# Designing a nanobody against a Dyadobacter ester cyclase

The site on this ester cyclase from Dyadobacter poses a problem of mixed chemistry. Leucines, valines and aromatic rings on its helices and strands lie among glutamates, beside a loop bearing histidines, a proline and an arginine. A binder has to cover the greasy parts without leaving polar groups buried and unpaired.

Target sequence: MNNMAMLKAHHAESQSNPDVDLVVKYLDRVWNQKRFAELSVYLDDDYIDHSMPHVSVRNKDGLLLYLHELTRTVSHTTEIVGLTTLGELVICHIRISVSAVCMTDEVSGRAEVFYGYRTFRMCNGKIAEHWEII

Starting nanobody (VHH): QVKLQQSGGGLVQPGGSLRLSCAASESISNYHTAGWYRQAPGNQRELVATIEFFGFTFYADSVKGRFTISRDNAKNTVYLQMNNLEPGDTAVYYCNLRRNRGFGEVDDYWGQGTQVTVSS

Folding the sequences together gives this model.
């Protein structure tokens, strides 16, 4: 699938599916814009993040700690380069750009880029589960 | 099925240092996260440190500034450098490799554990 088809699919899915719209907003407002106070707008109360390292931090509180530490040490941006749905799943093909936050407060030179997937299980209009696959 | 072989534990005085190693039987670059966990008698296993595929490290507050997680992908080995050890660091330490396979499947592999004892 070329980049143009993926962008068109992303727009079409967002326009017609409120679950897709919520996931797109979540990645932008919370992960990219660091609006951590909005976490409960997007995540179910019983949220499980299977990408967190330990059961004690696979909940919203654990994700919040992770996001704060990630943002403190890494300049990061997540871009959706493809999106599809399967039942209650929203499957995002993502491009992650990362740079270390330098001791001089400058973002280091060239960002490092990774591709992978973030899959979200939707329940009652909120994100209930998350898997990051690289 | 990956096997994780740990080494490097032991008895040390307060203020001392130890380096834990965890050698994997396959490439650790195939995993989203490598980590170290610990469990003292009567307690739940707790997170100590993780290193993710892009090099991001995350530490429990109790060990920040004293412990350093690292990896050597060529040797398929994960390390935990533990400095300025305190009696509260006494525990069995476990290494872990974890990845999602999608659609609810998770690979979650653990080493055999190594005892670290900090006592005067």
């Amino acid at each position: 699938m070329n980049n143009m088809a993926m962008l068109k699919a992303h727009h079409a899915e967002s326009q017609s599916n409120p679950d897709v719209d919520l996931v797109v907003k979540y990645l932008d407002r919370v992960w990219n814009q660091k609006r951590f106070a909005e976490l409960s707008v997007y995540l179910d109360d019983d949220y499980i993040d299977h990408s967190m390292p330990h059961v004690s931090v696979r909940n919203k509180d654990g994700l919040l700690l992770y996001l704060h530490e990630l943002t403190r040490t890494v300049s990061h941006t997540t871009e959706i380069v493809g999106l599809t749905t399967l039942g209650e799943l929203v499957i995002c093909h993502i491009r992650i750009s990362v740079s270390a936050v330098c001791m001089t407060d400058e973002v280091s030179g060239r960002a490092e880029v990774f591709y992978g997937y973030r899959t979200f299980r939707m329940c009652n209009g909120k994100i209930a589960e998350h898997w990051e696959i690289i | 099925q990956v096997k994780l072989q740990q080494s490097g534990g032991g008895l040390v005085q307060p203020g001392g240092s130890l380096r834990l190693s965890c050698a994997a039987s396959e490439s650790i670059s195939n995993y989203h996260t490598a980590g170290w966990y610990r469990q003292a008698p009567g307690n739940q296993r707790e997170l100590v440190a993780t290193i993710e595929f892009f090099g991001f490290t995350f530490y429990a507050d109790s060990v920040k500034g004293r412990f350093t997680i690292s990896r050597d992908n060529a040797k398929n080995t994960v390390y935990l450098q533990m400095n300025n050890l305190e009696p509260g660091d006494t525990a069995v330490y476990y290494c872990n490799l974890r990845r999602n396979r999608g659609f609810g499947e998770v690979d979650d592999y653990w080493g055999q554990g190594t005892q670290v004892t900090v006592s005067s």

Residues are numbered sequentially along each chain, not by an antibody scheme. Every structure and outcome here is a computer prediction, and none is a laboratory measurement. Each variant is built on the incumbent, the best design up to that point, and compared with it.

## 1. N100E

Asn100, in the binder's CDR3, hydrogen-bonds to the target's Ser51 and Glu132 backbone and rests against Trp131. Glutamate here is predicted to weaken binding greatly, and no reliable binding mode emerges. It is longer, cannot donate a hydrogen bond and would bring negative charge near Glu132, any of which could be responsible.

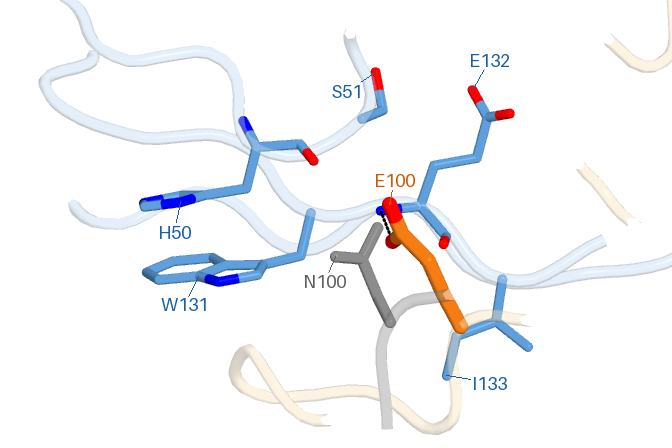
N100E with the old side chain in gray, the new one in orange, and target residues including Ser51, Trp131 and Glu132 in blue. Only one of the repeated predictions is pictured each time, with dashes for its possible hydrogen bonds; some don't hold up in repeat predictions, and the text doesn't count them.

## 2. R98K+F103L

In CDR3, Arg98 hydrogen-bonds to the target's His50 backbone while sitting near the like charge of Arg58, and Phe103 touches the target's Leu86. The pair of swaps is predicted to be very damaging. The model cannot place this variant with confidence, and the two effects cannot be separated.

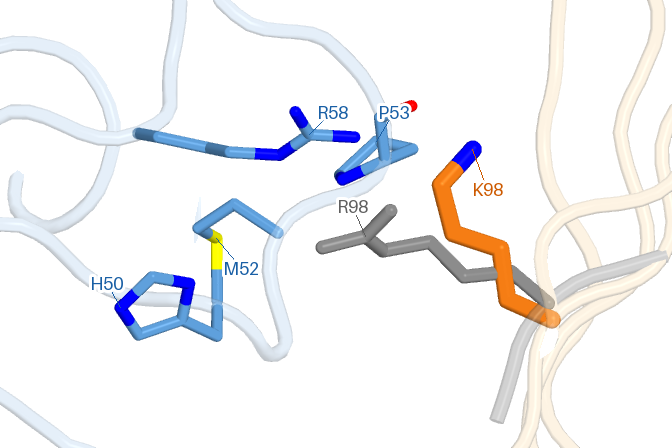
R98K beside the target's His50, Met52, Pro53 and Arg58.

## 3. F103E

The binder's Phe103, which lies against the target's Leu86, becomes glutamate. This is predicted to improve binding, so the variant becomes the incumbent. Glu103 touches the target's Leu89 instead. Trading one leucine contact for another does not explain the gain, but the ring appears dispensable.

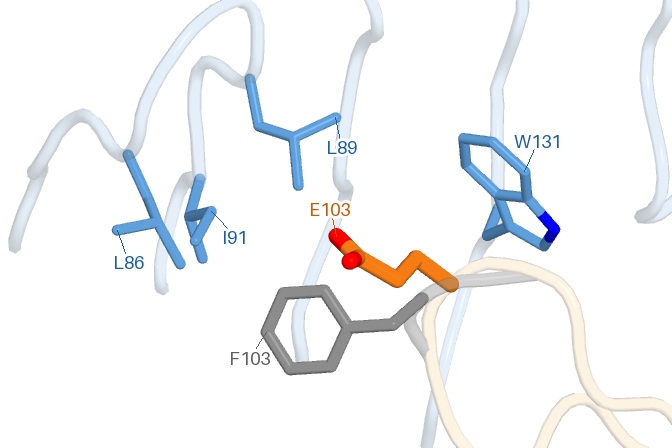
F103E with the target's Leu86, Leu89, Ile91 and Trp131.

## 4. F58Y+N100D

Phe58 in CDR2 contacts Leu65 and Glu69 on a target helix, while Asn100 links to the target's Ser51, Trp131 and Glu132 backbone. With both replaced, the nanobody is predicted to bind far more weakly, and its position is uncertain. Aspartate keeps asparagine's size but loses its hydrogen-bond donor, a plausible cause, although the added hydroxyl at position 58 may also contribute.

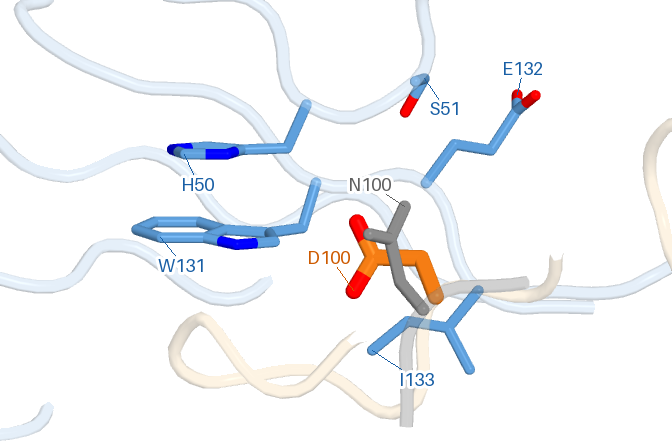
N100D among the target's Ser51, Trp131 and Glu132.

## 5. N100H

Histidine replaces the binder's Asn100, the amide that bridges the target's Ser51 and Glu132 backbone next to Trp131. The swap is predicted to impair binding severely and yields no trustworthy complex. Histidine can donate hydrogen bonds and is mostly neutral, so charge cannot be the whole story at this position. The site probably needs both the compact shape and the bonding pattern of asparagine.

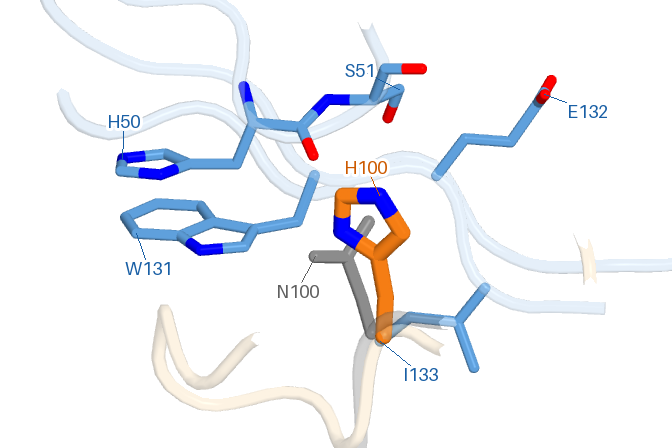
N100H near the target's His50, Ser51, Trp131 and Glu132.

## 6. H32L

His32 in CDR1 lies against the target's Glu132 and hydrogen-bonds to it. Leucine is predicted to be highly damaging, with no dependable binding mode. A hydrocarbon side chain would likely cover the carboxylate while offering it no partner.

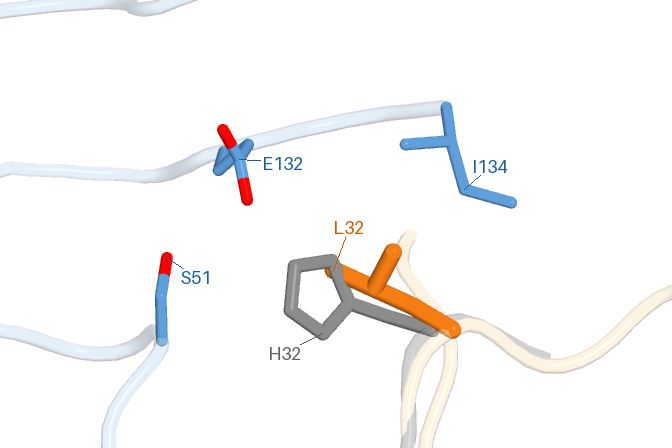
H32L with the target's Ser51, Glu132 and Ile134.

## 7. F56N

Phe56 in CDR2 spreads across the target's helical residues Tyr66, Glu69 and Leu70. With asparagine there, the binder is predicted to bind much more weakly and cannot be positioned reliably. A small polar amide is presumably a poor cover for this broad, largely nonpolar surface.

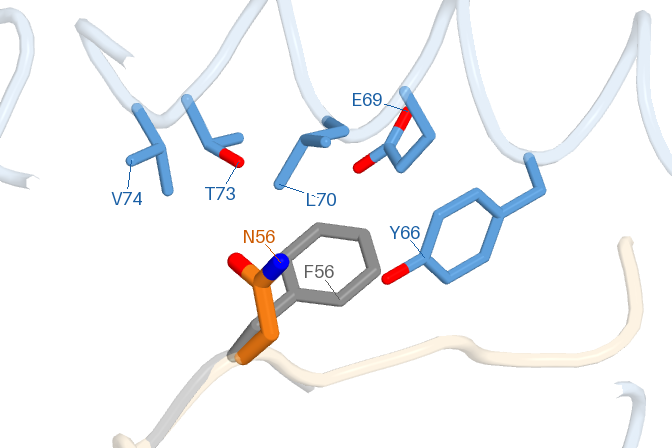
F56N alongside the target's Tyr66, Glu69, Leu70 and Val74.

## 8. F53Y+R98Y

Phe53 in CDR2 rests on the target's Phe114 and Ile134, and Arg98 bonds to the His50 backbone close to the target's Arg58. Together the two tyrosines are predicted to strengthen binding, and both join Glu103 in the new incumbent.

Tyr53 keeps its nonpolar contacts and now also touches and hydrogen-bonds to Glu132. Tyr98 keeps the His50 bond, leans on Pro53 and hydrogen-bonds to Arg58, where two positive charges had been neighbors. The binder's Asn100 gains a bond to the His50 backbone, and its Thr33 meets Pro53, while Tyr37, Leu47 and Thr50 lose their contacts with that proline. Either swap is chemically plausible as the source of the gain, and this variant alone cannot decide between them.

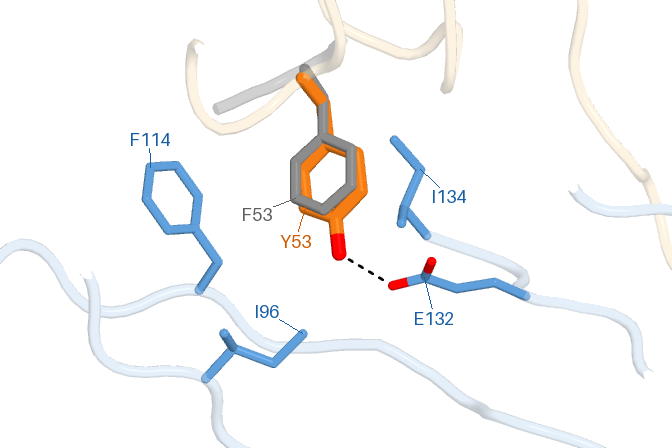
F53Y with the target's Ile96, Phe114, Glu132 and Ile134.

## 9. F54L

Phe54 in CDR2 nestles among the target's Leu70, Val98 and Phe114, between helix and strands. Leucine is predicted to weaken binding sharply. It still meets Leu70 and Phe114 but no longer Val98, which suggests that it is too small to span the patch. Elsewhere, the binder's Phe58 leaves Glu69, Tyr98 loses its bond to Arg58, and His32 picks up Ser51.

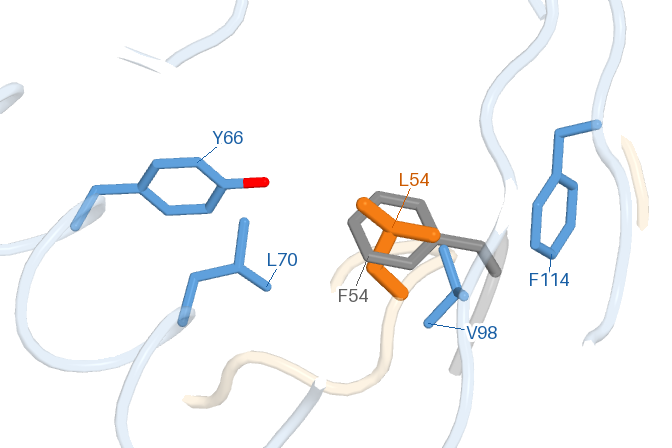
F54L among the target's Leu70, Val98 and Phe114.

## 10. E52D

Glu52 in CDR2 lies along the target's Tyr66 and hydrogen-bonds to it. Shortening it by one methylene is predicted to impair binding heavily. Asp52 keeps the hydrogen bond but loses the packing, and again Tyr98 lets go of Arg58 while His32 touches Ser51. The shorter side chain may reach Tyr66 only at some cost to the surrounding fit.

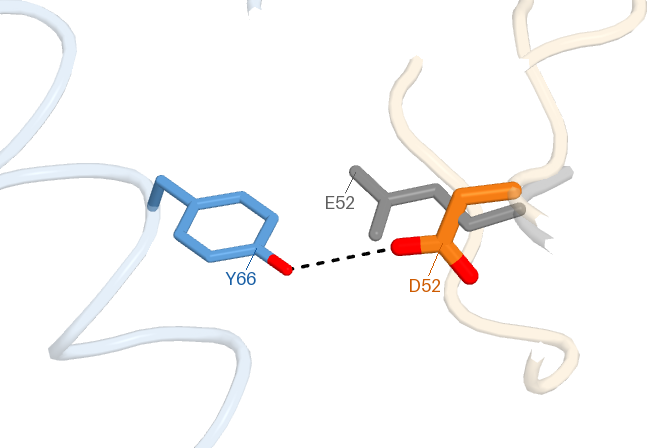
E52D next to the target's Tyr66.

## 11. F54L+E103L

The binder's Phe54 contacts the target's Leu70, Val98 and Phe114, whereas Glu103 has no persistent partner in the incumbent. Leucine at both positions is predicted to be very damaging. Leu54 again misses Val98, and Leu103 makes no lasting contact. The nanobody shifts, with Phe56 leaving Leu70 and Phe58 moving onto the target's Pro53 and His54. F54L was harmful alone and could account for the result.

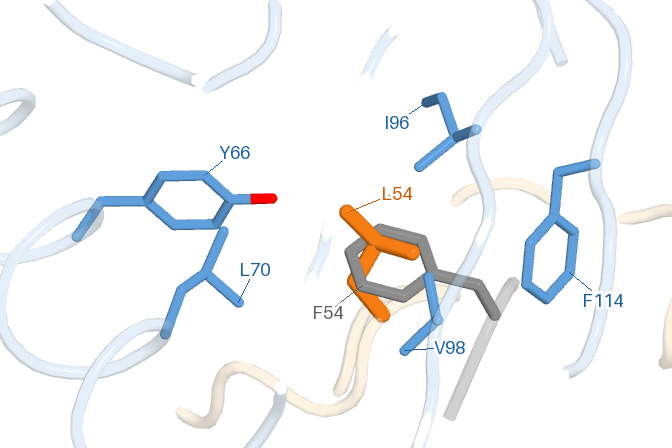
F54L with the target's Tyr66, Leu70, Val98 and Phe114.

## 12. E52D+E103L

These swaps alter Glu52, the binder's partner for the target's Tyr66, and the unengaged Glu103. The variant is predicted to bind far more weakly, and no convincing complex forms in the model. E52D is the likelier cause given its effect alone, while the contribution of E103L remains unknown.

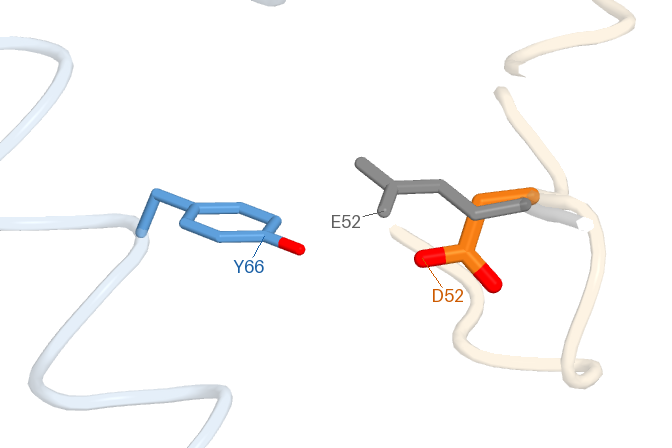
E52D and the target's Tyr66.

## 13. E52D+F54L

Both swaps fall in CDR2, where Glu52 holds the target's Tyr66 and Phe54 covers Leu70, Val98 and Phe114. The combination is predicted to weaken binding greatly. Asp52 both bonds to and packs against Tyr66 this time, but Leu54 still falls short of Val98. The binder's Phe56 loses Leu70, Phe58 trades Glu69 for Val57, and Tyr37 loses His54. Neither shortened side chain appears to compensate for the other.

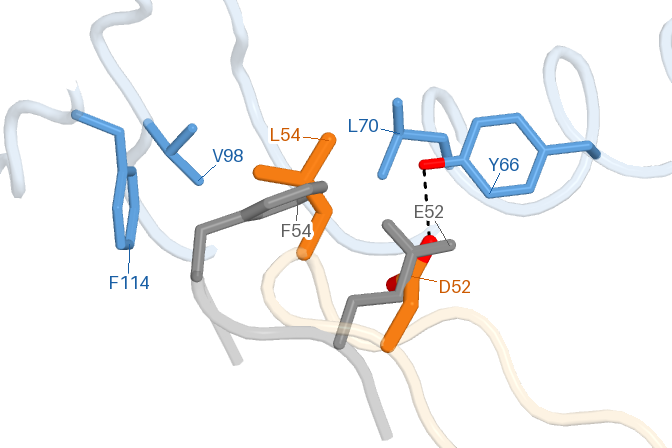
F54L and E52D with the target's Tyr66, Leu70, Val98 and Phe114.

## 14. F56R+F58K

The binder's Phe56 covers the target's Tyr66, Glu69, Leu70 and Val74, and Phe58 touches Glu69. Putting two positive side chains in their place is predicted to impair binding severely. The nanobody docks differently: Arg56 forms a salt bridge with Glu132 and contacts Ser51, Pro53 and Tyr66, while Lys58 bonds to the Ser51 backbone and touches Pro53. Neither pairs with Glu69, and the new polar links apparently cannot replace the aromatic cover on the helix.

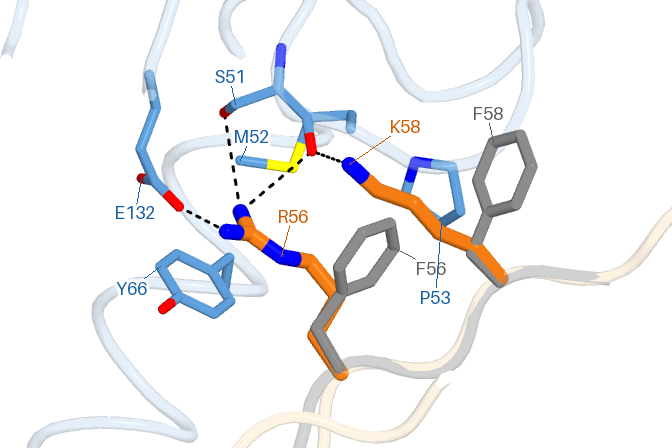
F56R and F58K with the target's Ser51, Pro53, Tyr66 and Glu132.

## 15. Y98R

The binder's Tyr98, which bonds to the target's His50 backbone and Arg58 and rests on Pro53, reverts to arginine. The swap is predicted to be tolerated, with binding about unchanged, and the incumbent keeps its tyrosine. Arg98 preserves the His50 bond despite the nearby positive charge. The binder's Tyr37, Leu47 and Thr50 regain Pro53 as Thr33 releases it, so the two arrangements seem comparable. Because Tyr53 is still present, this points to F53Y as the main source of the gain in variant 8.

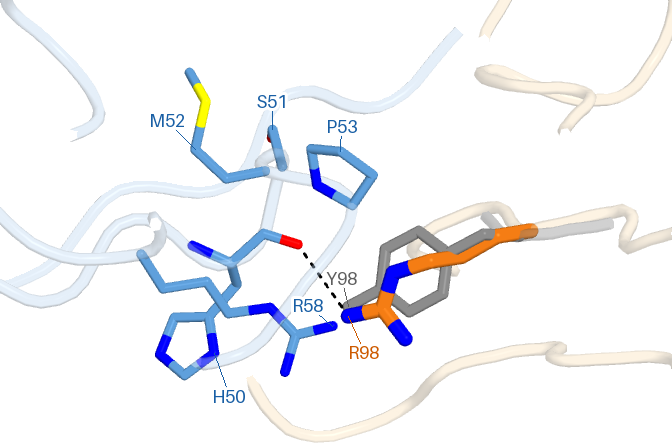
Y98R with the target's His50, Pro53 and Arg58.

## 16. F54V

Valine replaces the binder's Phe54 amid the target's Leu70, Val98 and Phe114. Much weaker binding is predicted. Val54 touches Val98 and Phe114 but loses Leu70. Leucine and valine each give up a different side of the patch, suggesting that it takes a large ring to reach across.

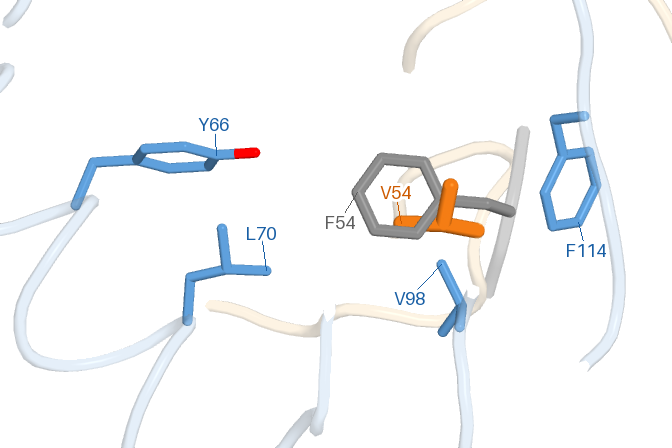
F54V among the target's Leu70, Val98 and Phe114.

## 17. E105R

Glu105 in CDR3 makes no lasting contact with the target. Reversing its charge is predicted to leave binding essentially as it was, and the swap is not carried forward. Arg105 finds no steady partner either, so this position probably lies outside the working interface.

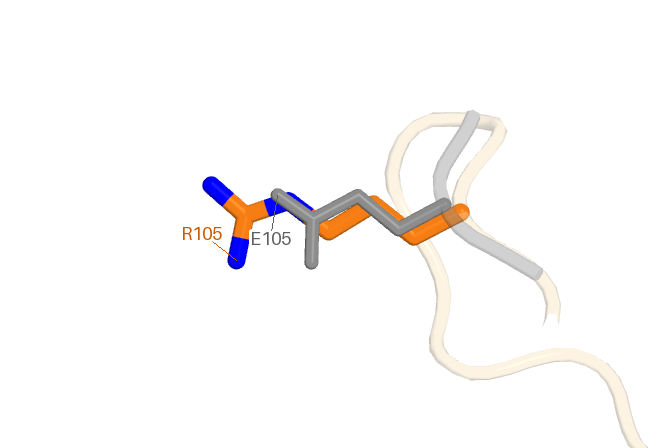
E105R, with no target residue near enough to be drawn.

## 18. F54K

Lysine takes the place of the binder's Phe54, the ring against the target's Leu70, Val98 and Phe114. This is predicted to be severely damaging, and the model finds no reliable placement. Besides removing the ring, the swap would likely push a charge into nonpolar surroundings.

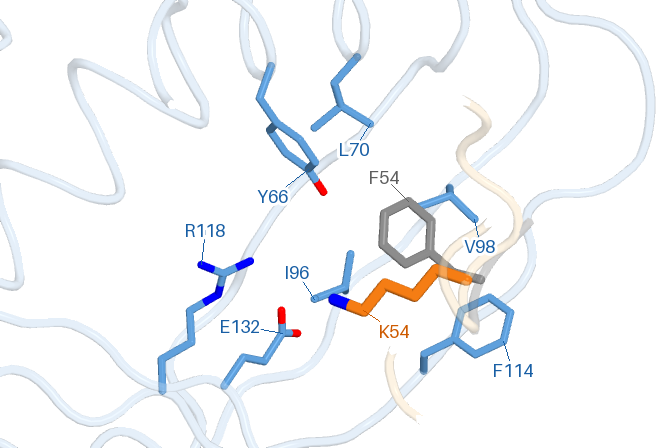
F54K with target residues including Leu70, Ile96, Val98 and Phe114.

## The best design and what the target wants

The best design is variant 8, carrying F53Y+R98Y+F103E. It is predicted to bind far more tightly than the starting nanobody, and its interface is modelled with confidence.

Final sequence: QVKLQQSGGGLVQPGGSLRLSCAASESISNYHTAGWYRQAPGNQRELVATIEYFGFTFYADSVKGRFTISRDNAKNTVYLQMNNLEPGDTAVYYCNLYRNRGEGEVDDYWGQGTQVTVSS

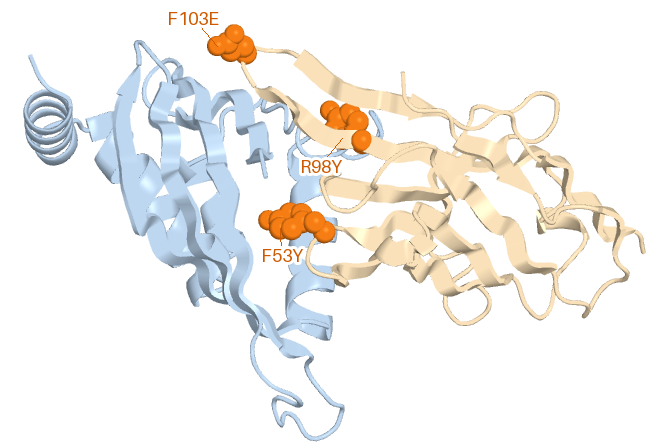
The whole final complex, with the target in pale blue, the binder in pale orange and the side chains that differ from the start as orange spheres.

The predictions favor an aromatic CDR2 over the target's nonpolar surface. Phe54 spans Leu70, Val98 and Phe114, and Phe56 covers the helix from Tyr66 to Val74. Tyrosine suits position 53, where it can lie on Phe114 and Ile134 while bonding to Glu132. The binder's Phe58 also touches the helix, though it was never changed alone.

Around these rings, the predictions favor closely fitted polar groups: a full-length glutamate at 52 for the target's Tyr66, histidine at 32 for Glu132, and asparagine at 100 for the His50 and Glu132 backbones. Position 98 accepts tyrosine or arginine, both of which bond to the His50 backbone. Glutamate is preferred to phenylalanine at 103 for unclear reasons, and 105 takes either charge. The framework's Lys64 salt bridge to Glu69 and its contacts with the target's His54 went untested.

The changes to avoid, on these predictions, are smaller or charged side chains at 54, polar replacements for the ring at 56, a shorter acid at 52, a nonpolar residue at 32, and acidic or bulkier substitutes for Asn100.